Scientist: The target is a DUF4102 domain-containing protein from Sphingomonas, and its sequence is MALTALAIRNAKPRAKPHKLADAHSLYLLITPSGAKYWRLGYRFLDKQKTLALGVWPDVGLAEARDKRDAARKLIADSVDPLIETRRRKLCAQIDATIFQGCRRGMVS
The starting binder, a nanobody, is QVQLVESGGGLVQVGGSLRLSCVVSGSIPRIGYMGWYRQAPGKRREMVADISSDGSANYAGSVKGRFTISRDNAKKTSYLQMNNVKPEDTGVYYCRLSNLSSYWGQGTQVTVSS

Structure prediction before any mutation:
């Protein structure tokens, strides 16, 4: 029941949001306005959660599947991919600021 | 922070070959999906080739058999070998990298002359 690029391109909006499923709980959410969002449904600590993986066609099918697989590895390691994505953004911002400030005094 | 720098673009004659490189710099915990996209004037950006973290490659029909994507994870580099180029291959070529976040390079121009 794997999606194809053709099926995604030809999918039409309906009066209410609807989903096109791929494998391993990856799906494409199609809104009434015609926007197509990649989502991954998952469970973490007994809660059902949803991870946004991007917008078609900016994020294509192969990229969405790779993101799903990356998220599934985190879940298998007991890491919430939603929290991990936010943590990585914060660490990138903090590291840039800290490295600039700390670089001068790091080993001198 | 994370930067993608394309190189290898330029002028190439019809039927010729060109190799594009995309080097990923900066702190990134994992190299995942890597892809090459292109955009000609007045057209939408289109996928040319991509390669998933497991090594599976996909190609647009217009380049299949002529272009080859590869990756060197140790060098954090993606390559696009363009053989037997045609005028319709002219455009700006963009490197894309994604894991849970997605990144683009600034683009490199490829111009195919007859």
Every structure and every effect discussed here is computed; no binding has been measured. Numbering runs sequentially along each chain. First variant: binder S98, in CDR3, hydrogen-bonds to and packs against the target's E63. Does S98D reduce the binder's predicted affinity for the target?

Colleague: Yes, it is predicted to reduce it by a large margin, so S98 stays. The model finds no placement for D98 that it trusts. A likely reason is charge: aspartate brings a negative group to a spot beside E63, which is also negative.

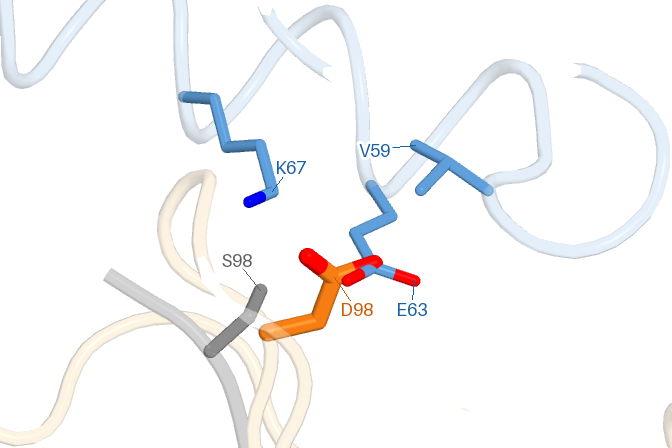
Close-up of S98D laid onto the earlier design's pose, with the old side chain gray, the new one orange and target residues V59, E63 and K67 blue. Each close-up shows one of several predicted models, with close polar atoms joined by dashes; the text counts only contacts that most of the models share.

Scientist: Next is S52R in CDR2. S52 makes only slight contact with the target's A62 and D66. Would the variant bind better or worse than the template?

Colleague: Better, by prediction, and R52 joins the template. The arginine packs against A62, R65 and D66 and forms salt bridges with D66 and D69. Those opposite charges probably outweigh the target's R68, a like charge close by.

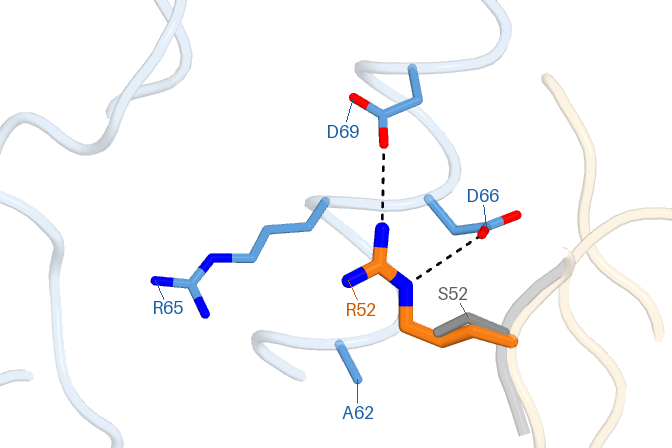
Close-up of S52R with target residues A62, R65, D66 and D69.

Scientist: Now the same position again, R52W. That swap gives up the arginine's salt bridges to D66 and D69 and puts a large aromatic ring there. What would you expect against the target?

Colleague: Expect much weaker binding, according to the predictions; R52 stays. W52 has no reliable modelled position, so there are no new contacts to describe. Tryptophan carries no charge to pair with the two aspartates, which may be part of the problem.

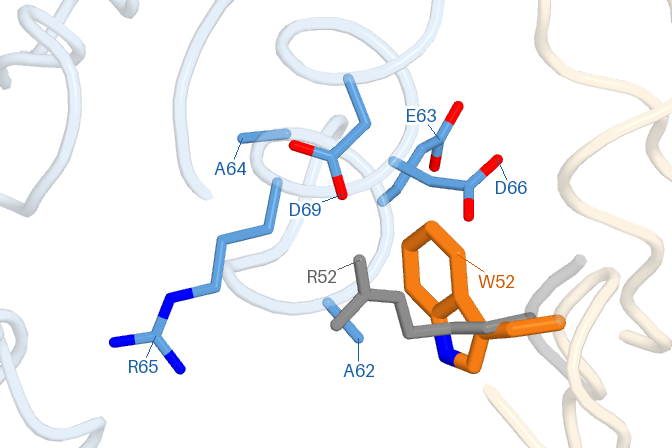
Close-up of R52W laid onto the earlier design's pose, with target residues A62, E63, A64, R65, D66 and D69.

Scientist: Excuse the basic question, but what does I28V in CDR1 do to affinity? I28 has no lasting contact with the target.

Colleague: It is predicted to leave it about the same, and the template keeps I28. V28 has no lasting contact either. The two side chains are both nonpolar and close in size, so a small effect is unsurprising.

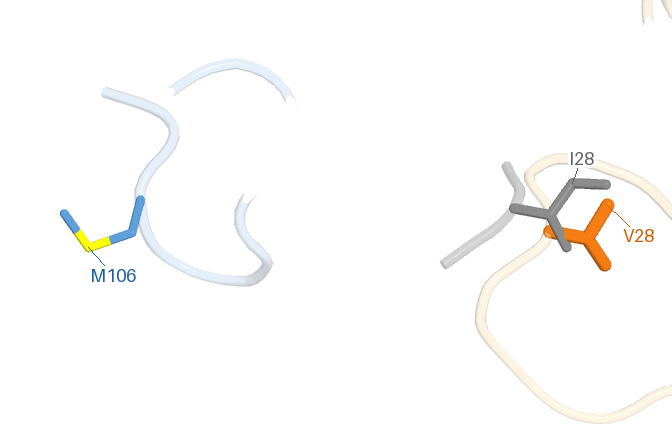
Close-up of I28V with target residue M106.

Scientist: Here is a double variant, S27D/N99Y. S27, in CDR1, has no lasting target contact; N99, in CDR3, only grazes K67, A70 and R88. Statement: this pair of swaps would impair recognition of the target. True?

Colleague: Not true; recognition is predicted to improve greatly, and both swaps enter the template. D27 forms a salt bridge with the target's R87, and its backbone hydrogen-bonds to R88. Y99 packs against A70 and R88, while the binder's S98 now also packs on K67. An acid facing arginine and a larger aromatic side chain both seem plausible contributors, but the swaps came together, so the gain can't be divided between them.

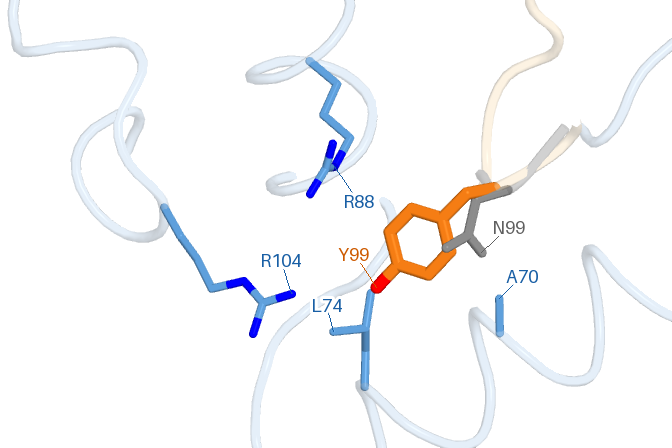
Close-up of N99Y with target residues A70, L74, R88 and R104.

Scientist: Does P29Q, also in CDR1, reduce the predicted affinity? P29 lies near the target's R88 and R104 but hardly contacts them.

Colleague: Yes, it is predicted to reduce it, so P29 stays. Q29 makes the same slight contacts. Elsewhere, the binder's R30 loses its packing on K73, and two close like-charge pairs disappear: R30 with K73, and R52 with R65. The contacts at position 29 don't explain the drop.

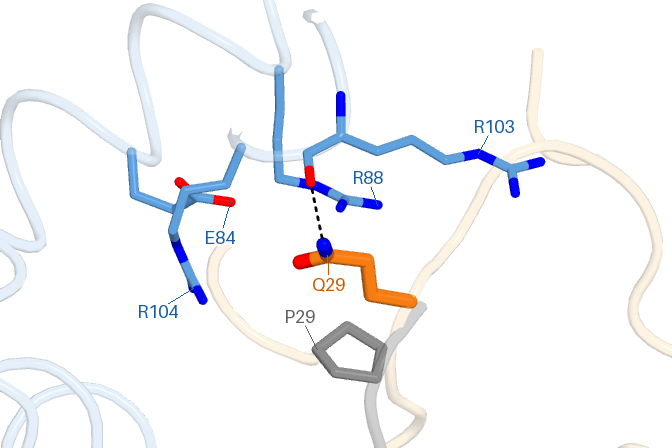
Close-up of P29Q with target residues E84, R88, R103 and R104.

Scientist: Y33 in CDR1 packs on the target's A62, E63 and D66, and its backbone hydrogen-bonds to D66. Would Y33R bind better or worse than the template?

Colleague: Worse, by prediction, and Y33 is kept. R33 still packs on A62 and E63 and gains a salt bridge with D66, but the whole pose shifts. The backbones of Y99 and S101 pick up hydrogen bonds to K67, while D27's backbone loses its bond to R88 and R30 loses its packing on K73. The new charge pair apparently doesn't make up for the lost aromatic ring and the other changes.

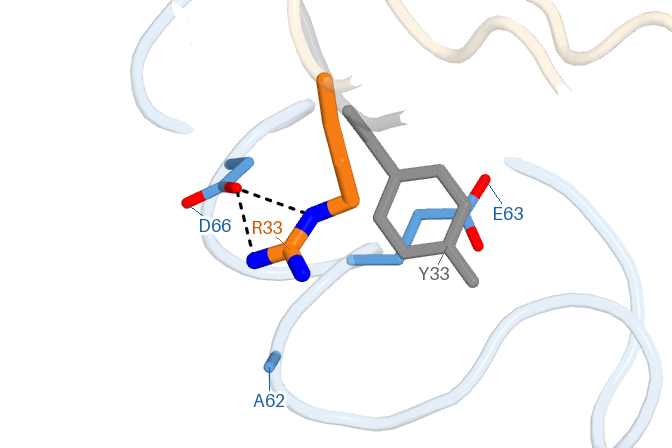
Close-up of Y33R with target residues A62, E63 and D66.

Scientist: What would you expect from L100N in CDR3? L100 packs against the target's A70, A71, L74 and E84, and its backbone hydrogen-bonds to K67.

Colleague: Expect much weaker binding, the predictions say; L100 stays. N100 keeps the backbone bond to K67, but its side chain packs on R88 instead. S98 gains a hydrogen bond to K67, while D27's backbone bond to R88 and R30's packing on K73 are lost. The likely cause is that a small polar side chain is a poor replacement for leucine beside A70, A71 and L74.

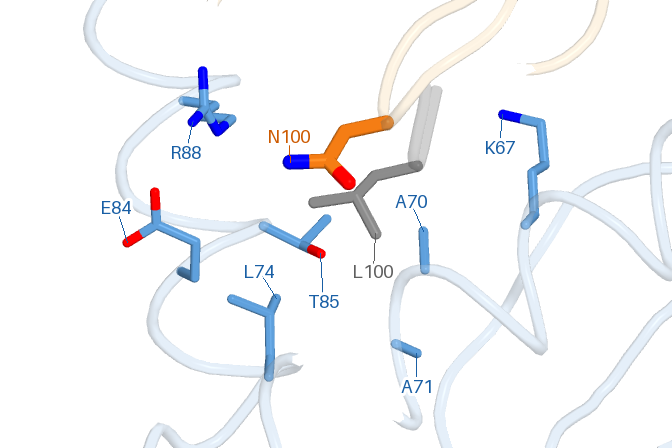
Close-up of L100N with target residues K67, A70, A71, L74, E84, T85 and R88.

Scientist: Another double: Y99P/L100R. It removes the tyrosine that packs on A70 and R88, and the leucine that sits against A70, A71, L74 and E84. What does the pair do to affinity?

Colleague: It is predicted to reduce it severely, and neither swap is kept. The model places neither new residue with confidence. The aromatic ring and the leucine side chain are lost together, so this variant alone can't say which loss matters more.

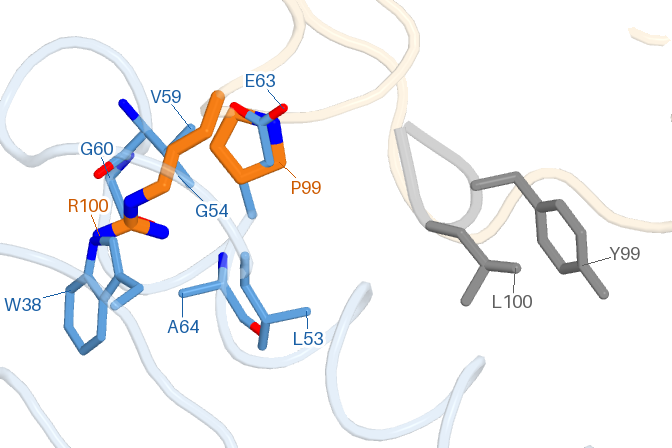
Close-up of Y99P and L100R laid onto the earlier design's pose, with target residues W38, L53, G54, V59, G60, E63 and A64.

Scientist: S102, near the end of CDR3, hydrogen-bonds to the target's E63 and K67. Statement: S102N would impair recognition. True?

Colleague: True, recognition is predicted to be impaired, and S102 stays. N102 keeps the bond to K67 but loses the one to E63. Farther away, R30 no longer packs on K73, nor R52 on R65. The lost bond to E63 may explain part of the decline.

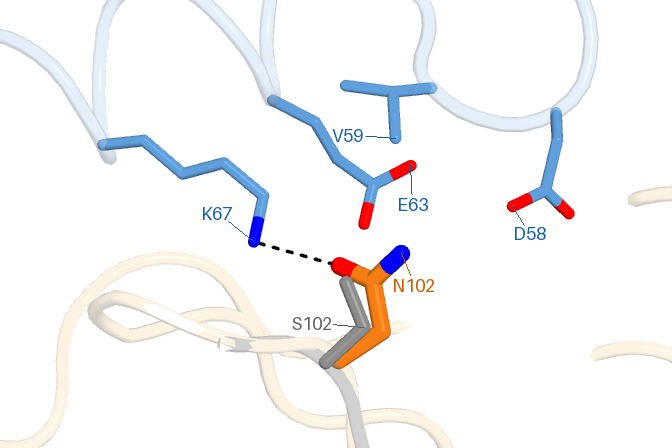
Close-up of S102N with target residues D58, V59, E63 and K67.

Scientist: Back to L100, this time as L100Q: longer than asparagine, still polar. The leucine's neighbors are A70, A71, L74 and E84. Does the swap reduce predicted affinity?

Colleague: Yes, by a large margin, so the leucine remains. Q100 keeps its backbone bond to K67, but its side chain packs on T85 rather than on the leucine's neighbors. P29 now packs on R88, while S98 loses K67 and Y99 loses R88. Again, a polar side chain seems ill suited to a largely nonpolar patch.

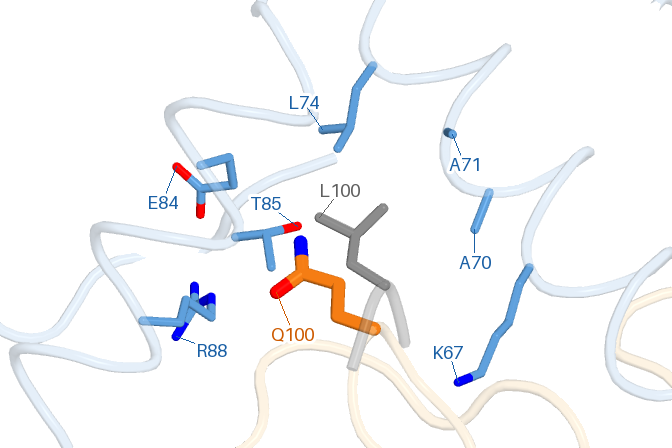
Close-up of L100Q with target residues K67, A70, A71, L74, E84, T85 and R88.

Scientist: And S102R, which replaces the serine bonded to E63 and K67 with a long, positive side chain? Better or worse than the template?

Colleague: Much worse, by prediction; S102 is retained. R102 forms a salt bridge with the target's D58, but both serine hydrogen bonds are gone. One salt bridge apparently doesn't compensate, perhaps because the added positive charge suits a site near K67 poorly.

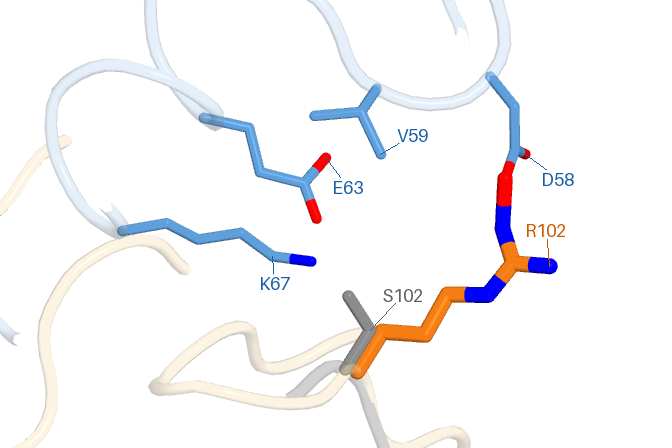
Close-up of S102R with target residues D58, V59, E63 and K67.

Scientist: What would you expect from S102W, which puts a bulky ring where the serine bonds to E63 and K67?

Colleague: Expect much weaker binding, again as a prediction, and the serine stays. W102 has no dependable modelled placement. Its size is the likeliest difficulty at a position where a small side chain fits.

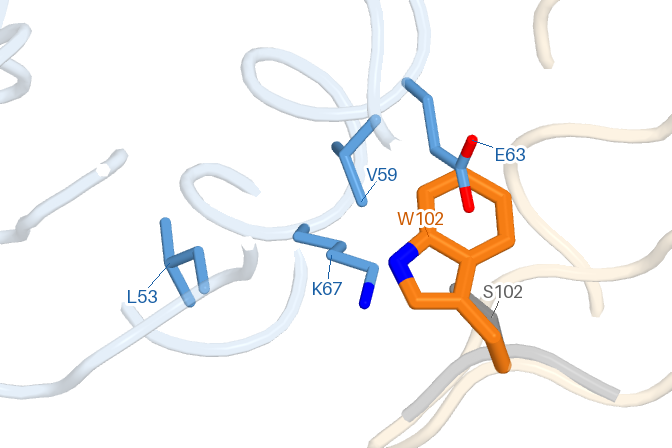
Close-up of S102W laid onto the earlier design's pose, with target residues L53, V59, E63 and K67.

Scientist: P29 again, now as P29K. The proline has only slight contact with R88 and R104. What does lysine do to affinity?

Colleague: It is predicted to reduce it, and P29 remains. K29 sits close to R104, a like charge. D27's backbone bond to R88 and R30's packing on K73 are also lost. Repulsion may contribute, but uncharged Q29 was predicted to be worse too, so charge can't be the whole story.

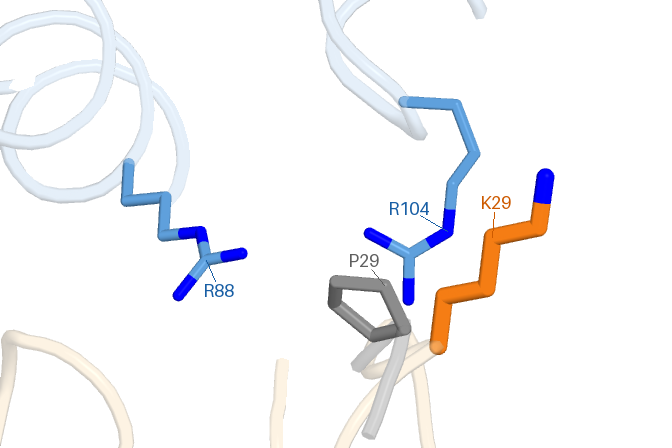
Close-up of P29K with target residues R88 and R104.

Scientist: S98G removes a side chain that hydrogen-bonds to E63 and packs on E63 and K67. Statement: it would impair recognition. True?

Colleague: Not true; recognition is predicted to improve, and G98 enters the template. Glycine has only slight contact with E63 and K67, and D27 now lies near E84, a like charge. Nothing in these contacts explains the gain. They show only that the serine's bond to E63 is dispensable in this model.

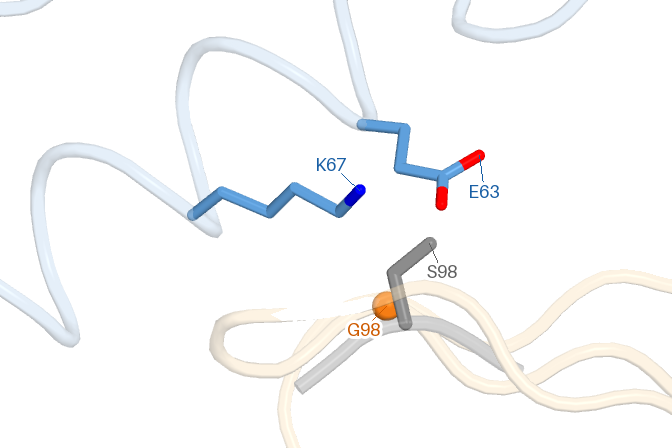
Close-up of S98G with target residues E63 and K67.

Scientist: Next door, S101 makes slight contact with the target's K67, T85 and K89. Does S101L reduce predicted affinity?

Colleague: No, it is predicted to raise it, and L101 joins the template. The leucine packs on R88 and K89. Its larger nonpolar side chain probably gives the loop more contact there than serine could.

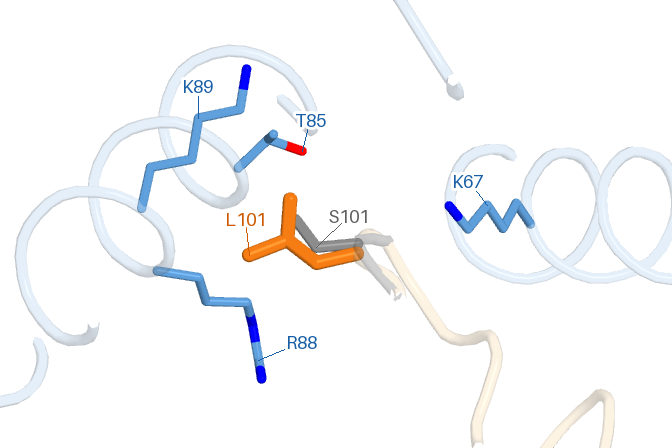
Close-up of S101L with target residues K67, T85, R88 and K89.

Scientist: Now both leucines become tyrosines: L100Y/L101Y. L100 packs on A70, A71, L74 and E84; L101 packs on R88 and K89. Better or worse than the template?

Colleague: Much worse, by prediction, so both leucines stay. Y100 reaches L74, E84 and R88 but loses A70 and A71; Y101 keeps K89 but loses R88. D27 also loses its salt bridge with R88, and R30 its packing on K73. Tyrosine's bulk and polar group may fit less well here, though the paired swaps can't show which one does the harm.

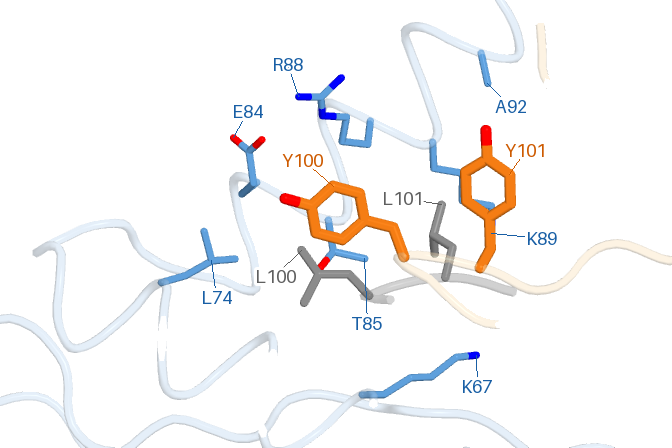
Close-up of L100Y and L101Y with target residues K67, L74, E84, T85, R88, K89 and A92.

Scientist: So where does the template end up?

Colleague: It carries S27D, S52R, S98G, N99Y and S101L, and is predicted to bind far better than the starting design. Its sequence is QVQLVESGGGLVQVGGSLRLSCVVSGDIPRIGYMGWYRQAPGKRREMVADIRSDGSANYAGSVKGRFTISRDNAKKTSYLQMNNVKPEDTGVYYCRLGYLLSYWGQGTQVTVSS

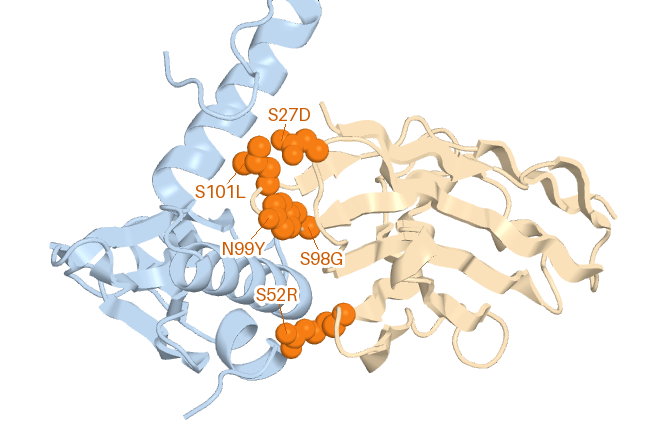
The whole final complex, target pale blue and binder pale orange, with the side chains that differ from the start as orange spheres.

Scientist: What does this target want from a binder?

Colleague: The predictions favor matching its charges and covering its small nonpolar patch. At 52, use arginine to pair with D66 and D69; tryptophan is disfavored. At 33, keep tyrosine against A62, E63 and D66. At 100, keep leucine against A70, A71 and L74; asparagine and glutamine each do much worse alone, and arginine and tyrosine fail only in combinations.

At 101, leucine over R88 and K89 beats serine. Aspartate at 27, facing R87 and R88, and tyrosine at 99, on A70 and R88, look favorable, but they were gained together, so their separate worth is open. At 102, keep the small serine that bonds to E63 and K67, since asparagine, arginine and tryptophan all do worse. At 98, glycine is favored, and a negative charge near E63 is best avoided. Keep proline at 29, though its contacts don't say why.